Pairing a strand and covering a hydrophobic patch on 6-carboxy-5,6,7,8-tetrahydropterin synthase

A binder at this site must satisfy three kinds of chemistry at once: the backbone hydrogen-bonding groups of an exposed strand, a patch of aliphatic and aromatic side chains beside it, and the positive charge of nearby lysines. The target is 6-carboxy-5,6,7,8-tetrahydropterin synthase from Bdellovibrionales, possibly a single domain of it, and the design is an 85-residue minibinder. All structures and effects on binding described here are computed predictions, not measurements.

Target sequence: MNKTTLHLAKQNFKFSSAHFLIFDEKSAEMLHGHNYQVEVDIFCSSEDAIGGKGYFVDFNVLKKIIKDQCDIWDEHILLPQAHSDMKYQESANGKNYEITFRDRFYSFPINETIWLPIQNTSVENLSWLFAKSIFEKMKSLGVEKVRVSVEETRGQKASTEVS

Starting design: GGFSLSLDLRGKGKPQAKFILEKDAYEEYIRVTVESDEPFTKQQIKNLLENLKKVVETYDAKELSEKEREEMLAELEKQLAALNQ

In silico complex, binder last:
């Protein structure tokens, strides 16, 4: 069986975001930030590389898809929309999310906040969402599977495959 | 500028072809690995080299200098020529 794998790592495949982890019903981190680094593996049919044509998806397109996803999360507050303790509404002037999390209150500008469909903003869940997002854009290009690695701070890293 | 090209068209153990475009002591790279259960035919290697030429020809000029591009294309042409005997 023939396999083709593209491995992409670039210094600008990164995003800086604020978040907090929720540990249990009583504890969670305070809001803080990380510089996240992203690496991507792309799995394709070797038929495109050695048997046919146009296999080599334009690497400029692949890099742009990855970089654009990094840029979406960059300089944003990432919040877990699916967590039952996260309640929010828009402020009266429509400029902020007013957020209640247990005994905490936050007011964040809407344009600086992203609600993610996950229960916790762990690197595992972030890598999964990142992988889902880029795979949806890459599958029409003949990509069969992607693996996304997200590293927060040195030595804390998770990888997720989506096909 | 500081990109280098590495090619390995033989494979060790399972047949494998690798193309590596690297920068900054391997901290930034694009790597292509093609694996096969059977030895690559001459035509398959030719197809791969032609596709890799296209990758180098179209690579973003903001990242790959004209001199680097010319050097990489020359290496790929050398490999194609060697393939013909």
């Amino acid at each position: 069986m023939n396999k083709t794998t593209l491995h992409l790592a670039k210094q600008n495949f990164k995003f800086s975001s604020a978040h907090f982890l929720i540990f249990d019903e009583k504890s969670a981190e305070m809001l803080h930030g990380h510089n996240y680094q992203v690496e991507v593996d792309i799995f394709c049919s070797s038929e495109d590389a050695i048997g046919g044509k146009g296999y080599f998806v334009d690497f400029n397109v692949l890099k742009k898809i990855i970089k654009d996803q990094c840029d979406i999360w960059d300089e944003h507050i990432l919040l877990p929309q699916a967590h039952s303790d996260m309640k929010y509404q828009e402020s009266a002037n429509g400029k902020n999310y007013e957020i209640t999390f247990r005994d905490r209150f936050y007011s964040f500008p809407i344009n600086e906040t992203i609600w993610l469909p996950i229960q916790n903003t762990s690197v595992e869940n972030l890598s999964w969402l990142f992988a889902k997002s880029i795979f949806e854009k890459m599958k029409s290009l003949g990509v069969e599977k992607v693996r996304v690695s997200v590293e927060e701070t040195r030595g804390q890293k998770a990888s997720t495959e989506v096909s | 500028g500081g990109f280098s090209l590495s090619l390995d068209l033989r494979g060790k153990g399972k047949p494998q072809a690798k193309f590596i475009l690297e920068k900054d002591a391997y901290e930034e790279y694009i790597r292509v690995t093609v694996e096969s259960d059977e030895p690559f035919t001459k035509q398959q290697i030719k197809n791969l080299l032609e596709n890799l030429k296209k990758v180098v020809e179209t690579y973003d000029a903001k990242e790959l200098s004209e001199k680097e591009r010319e050097e990489m294309l020359a290496e790929l042409e050398k490999q194609l020529a060697a393939l013909n005997q």

The binder's third strand initially pairs its backbone with target Lys3, Thr5, His7 and Ala9. This strand and the binder's first helix cover target Leu6, Leu8, Ile50, Phe56 and Phe59, while binder glutamates meet target Lys10 and Lys63. Each mutant is compared with the working design, the best so far, which is at first the starting sequence.

With p.Val34Gly, predicted binding is much weaker. Binder Val34 lies in the pairing strand and rests against target Thr4, whereas the glycine mutant has no reliably modelled complex. Glycine removes the side chain and loosens the backbone, either of which could undermine the strand.

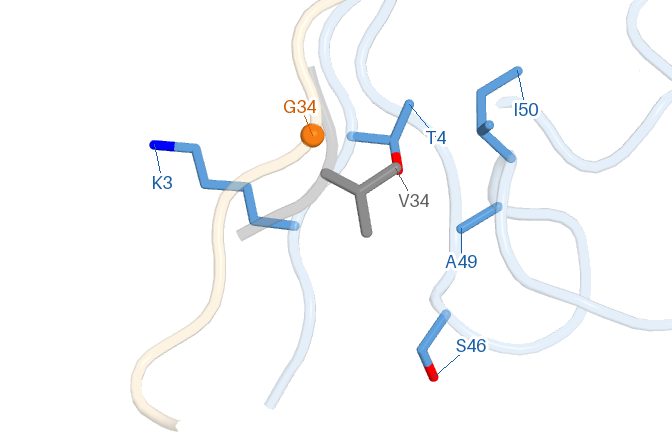
The p.Val34Gly swap near target Thr4 and Ile50, with the old side chain in gray, the new in orange and target residues in blue. In every panel, a dashed line is a polar contact in that particular model; a bond that most other predictions lack is treated as absent in the text.

The helix swap p.Val55Ala leaves predicted binding about the same. Valine touches target Phe56 and Phe59, and alanine keeps only Phe59. A few other contacts lapse, including that of binder Phe40 with target Ile50, yet the smaller side chain appears sufficient. Without a gain, the swap is not kept.

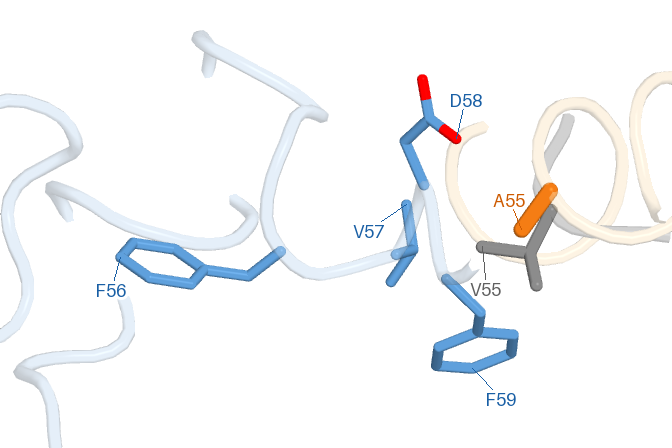
The p.Val55Ala swap beside target Phe56 and Phe59.

Predicted binding weakens with p.Val32His. From the binder's strand, valine reaches target Leu6, Phe56 and Phe59; histidine retains Leu6 and Phe59 but exchanges Phe56 for Thr4. A larger, polar ring probably fits this hydrophobic cluster poorly, and new polar contacts from binder Glu27 and Glu28 do not compensate.

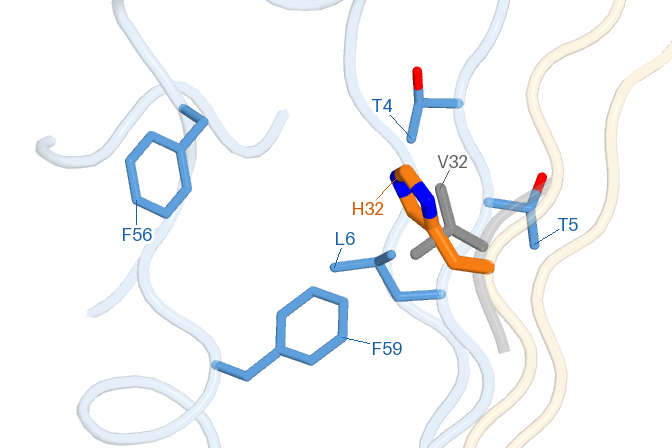
The p.Val32His swap among target Thr4, Leu6, Phe56 and Phe59.

The mutant p.Val34Ala is predicted to bind more weakly. Where valine sits against target Thr4, alanine only grazes Lys3, Thr4 and Ile50. The order of valine, then alanine, then glycine suggests that this position benefits from a branched side chain that fills space and favors a strand conformation.

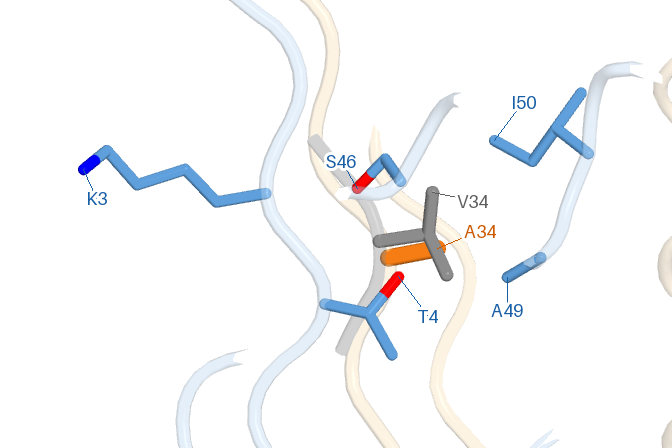
The p.Val34Ala swap near target Lys3, Thr4 and Ile50.

For p.Gln44Phe, predicted binding is weaker. Glutamine in the binder's helix lies against target Ile50, but phenylalanine contacts Asn2 and Ser46 instead. Binder Phe40 also leaves Ile50, and binder Asn47 loses its hydrogen bond to that residue's backbone. The ring seems to disturb the fit of its neighbors.

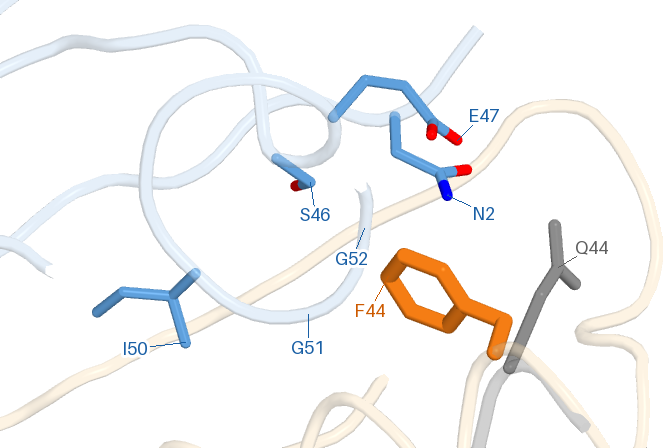
The p.Gln44Phe swap with target Asn2, Ser46 and Ile50.

Introducing p.Phe40Asp makes predicted binding much weaker. Phe40, in the binder loop between strand and helix, covers target Ile50; with aspartate, no dependable binding arrangement emerges. A carboxylate is costly to shield from water beside an aliphatic group, and losing the ring may also unsettle the binder's own packing.

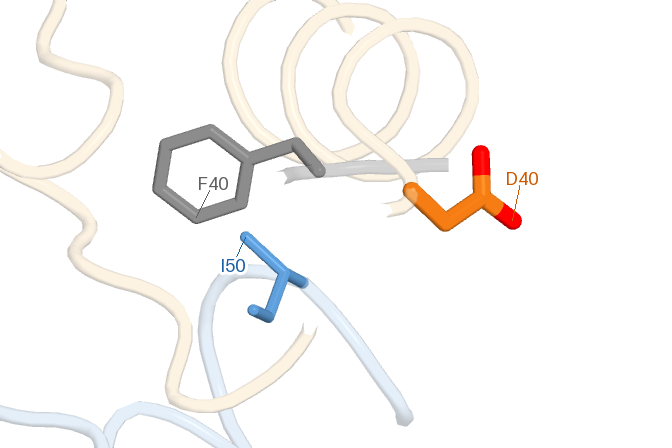
The p.Phe40Asp mutant laid onto the earlier design's pose, beside target Ile50.

The charge reversal p.Glu63Lys gives weaker predicted binding. The binder's loop glutamate forms salt bridges with target Lys10 and Lys63, while its replacement brings a positive charge close to Lys10. Repulsion is a likely cause, even though binder Glu28 picks up a salt bridge with target Lys63.

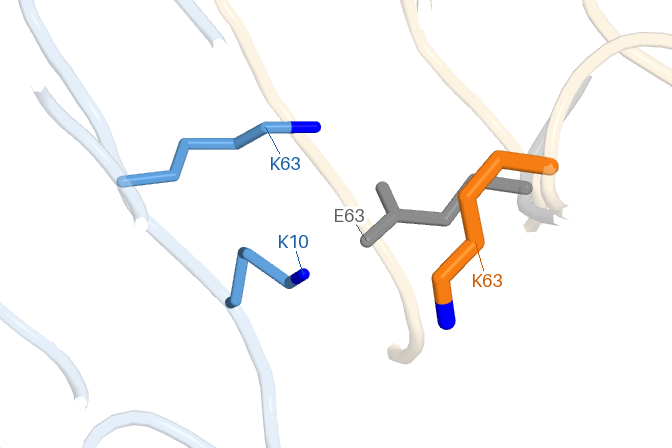
The p.Glu63Lys swap near target Lys10 and Lys63.

With p.Glu28Tyr, predicted binding is weaker. This strand glutamate lies along target Lys10, pairs with its charge and hydrogen-bonds to the backbone of target Gln11; tyrosine merely leans on Gln11. Farther away, binder Asn51 loses its hydrogen bonds to the backbone of target Asp48 and Ala49, so the cost may involve a wider shift caused by the bulky ring.

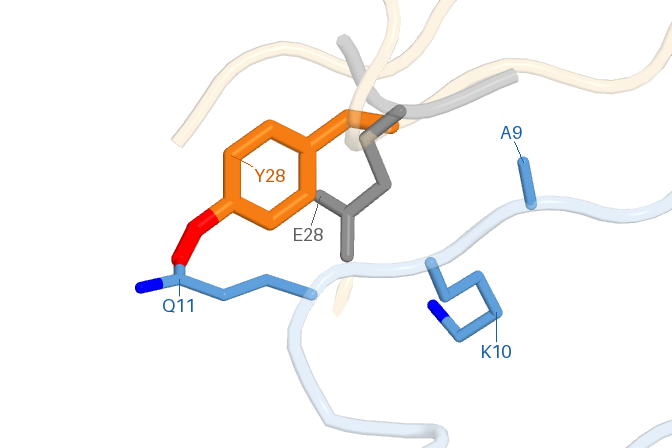
The p.Glu28Tyr swap beside target Ala9, Lys10 and Gln11.

Weaker binding is predicted for p.Gln44Leu. Leucine keeps glutamine's contact with target Ile50, but binder Phe40 loses its own, and the bonds from binder Glu28 to target Lys10 and binder Asn51 to target Asp48 disappear. As with phenylalanine, a more hydrophobic residue here seems to come at the expense of other contacts.

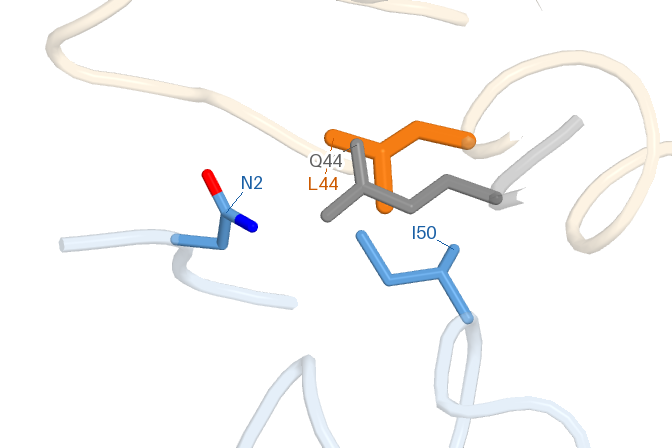
The p.Gln44Leu swap with target Asn2 and Ile50.

The swap p.Val32Lys leads to much weaker predicted binding. Valine's contacts with target Leu6, Phe56 and Phe59 give way to a complex too uncertain to describe. Together with the histidine mutant, this suggests that the cluster resists larger polar side chains, especially one whose charge would have to be buried.

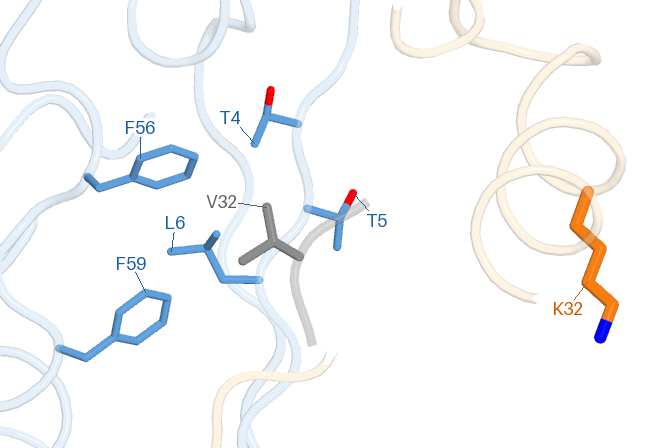
The p.Val32Lys mutant laid onto the earlier design's pose, near target Leu6, Phe56 and Phe59.

Predicted binding is weaker with p.Asp60Gly. The binder's loop aspartate hydrogen-bonds through its backbone to target Asn60. Glycine makes no lasting contact, and binder Thr58 loses its backbone bond to the same asparagine. Since glycine has the same backbone bonding groups, added flexibility in the loop is a plausible explanation.

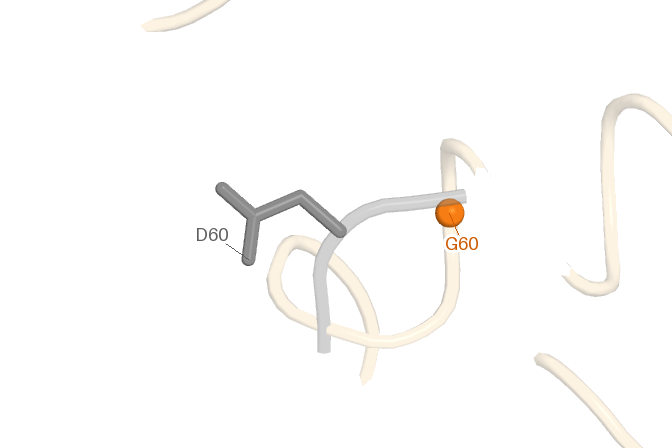
The p.Asp60Gly swap, with the old binder laid onto the new pose and no target residue near enough to draw.

For p.Ala25Gly, predicted binding is stronger. Neither residue at this binder loop position holds a steady contact with the target. Elsewhere, binder Asn47 and Lys54 gain hydrogen bonds to the backbone of target Gly51 and Gly54, respectively, while binder Glu28 loses its salt bridge with target Lys10. Glycine may ease the turn before the pairing strand, but local contacts do not explain the gain. This mutant becomes the working design.

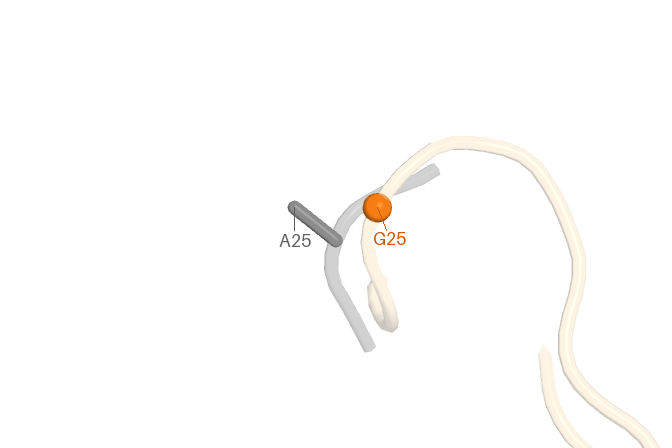
The p.Ala25Gly swap, with no target residue near enough to draw.

Made in this new background, p.Gln44Leu again weakens predicted binding. This time leucine leaves target Ile50 for Asn2 and Glu47, and binder Asn47 loses both its packing and its hydrogen bond with Ile50. Every swap at binder position 44 thus costs some neighboring contact with that isoleucine, suggesting that glutamine better preserves the arrangement around it.

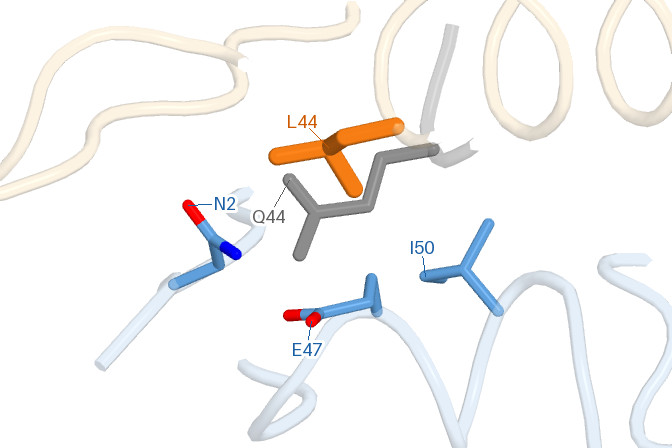
The p.Gln44Leu swap with target Asn2, Glu47 and Ile50.

The mutant p.Asn47Trp has weaker predicted binding. From the binder's helix, asparagine nestles against target Ile50 and Gly51 and hydrogen-bonds to the backbone of both. Tryptophan keeps only a packing contact with Gly51, and binder Tyr59 and Asp60 also lose hydrogen bonds. A small amide seems better matched to this exposed backbone than a broad indole ring.

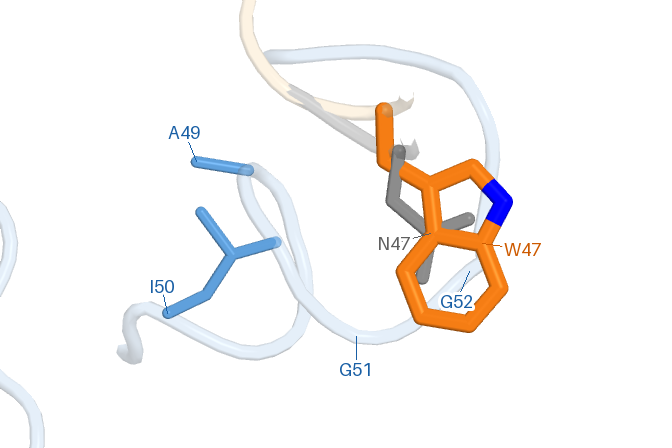
The p.Asn47Trp swap beside target Ile50 and Gly51.

Predicted binding hardly changes with p.Glu28Ser. In the working design, the glutamate touches target Lys10 and Gln11 and hydrogen-bonds to the Gln11 backbone, but already lacks its salt bridge. Serine only brushes target Ala9 and Lys10. The position thus appears to tolerate a small residue better than tyrosine, although the two backgrounds differ. Glutamate stays.

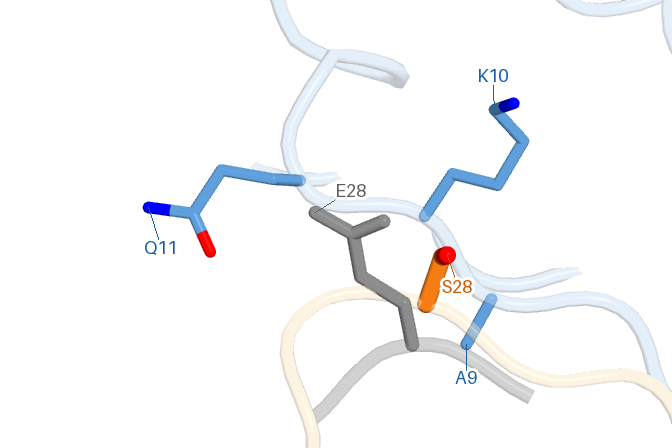
The p.Glu28Ser swap beside target Ala9, Lys10 and Gln11.

With p.Arg31Asn, predicted binding is essentially unchanged. Both residues lie against target His7 and pair with it backbone to backbone, an interaction that needs no particular side chain. Other changes may offset one another: binder Glu27 gains a salt bridge with target Lys10, for example, while binder Ile30 and Val32 leave target Phe59. Arginine is retained.

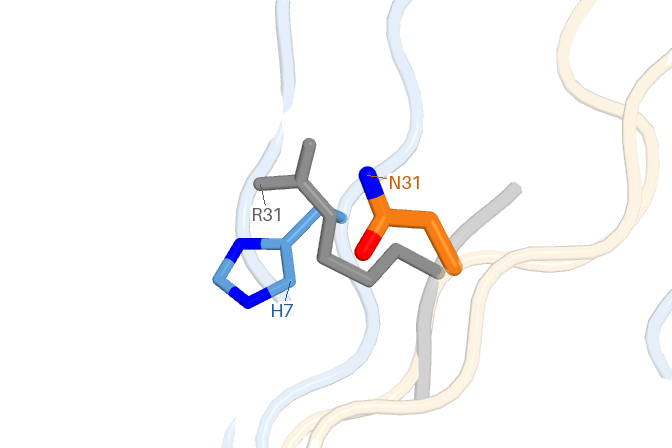
The p.Arg31Asn swap next to target His7.

Stronger binding is predicted for p.Leu48Phe. In the working design, this helix leucine touches only target Ala49, whereas phenylalanine spans Ala49 and Ile50. The salt bridge between binder Glu28 and target Lys10 also returns. The larger ring probably covers the nonpolar surface more completely, and the swap joins p.Ala25Gly in the working design.

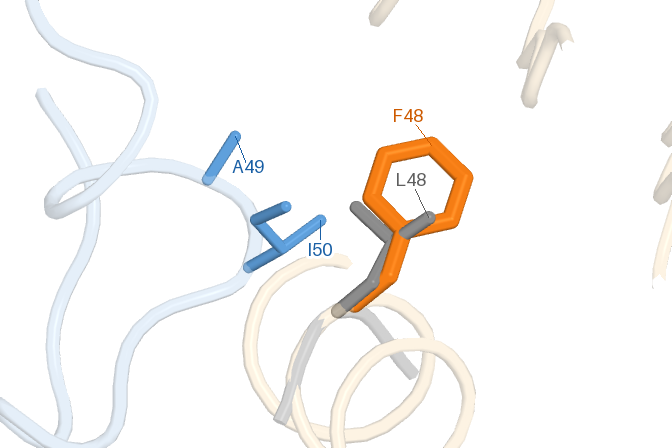
The p.Leu48Phe swap against target Ala49 and Ile50.

The swap p.Glu63Ser makes predicted binding stronger. Serine gives up the glutamate's salt bridges with target Lys10 and Lys63 and scarcely reaches either. Binder Glu28 now pairs with both lysines, while binder Tyr59 gains contact with target Phe59 and binder Glu27 with target Gln11. One glutamate may be enough here. Lysine at binder position 63 also lets Glu28 reach target Lys63, but serine does so without adding a repelling charge. The swap is kept.

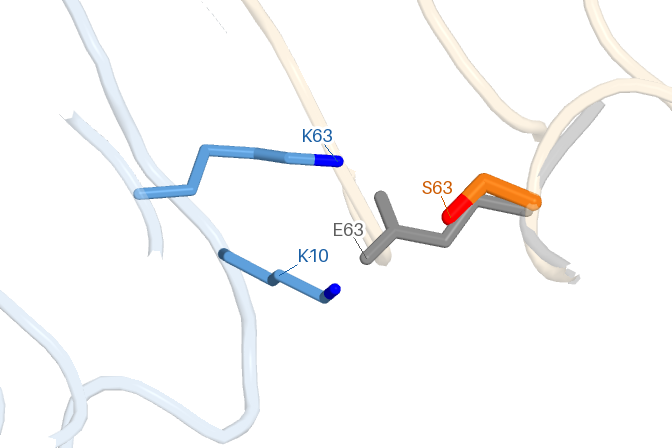
The p.Glu63Ser swap near target Lys10 and Lys63.

The best design overall is p.Ala25Gly/p.Leu48Phe/p.Glu63Ser. Its predicted binding is much stronger than that of the starting design, and its interface is modelled with confidence. In this complex, the backbones of binder Gly25 and Glu27 both hydrogen-bond to target Gln11, extending the contact along the strand.

Final design: GGFSLSLDLRGKGKPQAKFILEKDGYEEYIRVTVESDEPFTKQQIKNFLENLKKVVETYDAKSLSEKEREEMLAELEKQLAALNQ

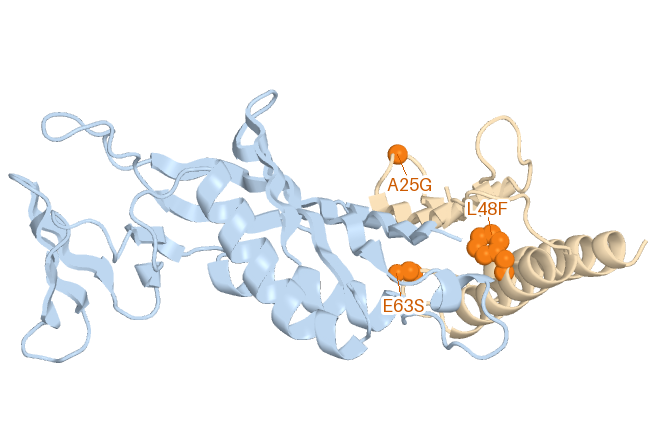
The whole final complex, with the target in pale blue, the binder in pale orange and side chains that differ from the start as orange spheres.

The predictions favor a binder that pairs a strand with the target from Lys3 to Gln11 and presents compact hydrophobic side chains from it. Binder Val32, facing target Leu6, Phe56 and Phe59, and Val34, facing Thr4 and Ile50, appear central: polar or charged residues are disfavored at the first, and smaller ones at the second. Around target Ile50, the preferred binder residues are aromatic at positions 40 and 48 and amides at 44 and 47, the latter bonding to the target's backbone. A carboxylate at binder position 40, hydrophobic replacements at 44 and tryptophan at 47 all weaken predicted binding.

Near target Lys10 and Lys63, the predictions favor glutamate at binder position 28 with a small neutral residue at 63, and disfavor tyrosine at the former or a positive charge at the latter. Glycine suits the binder loop at position 25, but not the loop at 60, where aspartate appears to help hold the backbone against target Asn60. Binder positions 31 and 55 accept the smaller residues tried, leaving the strand pairing and the hydrophobic cover beside it as the features most worth preserving.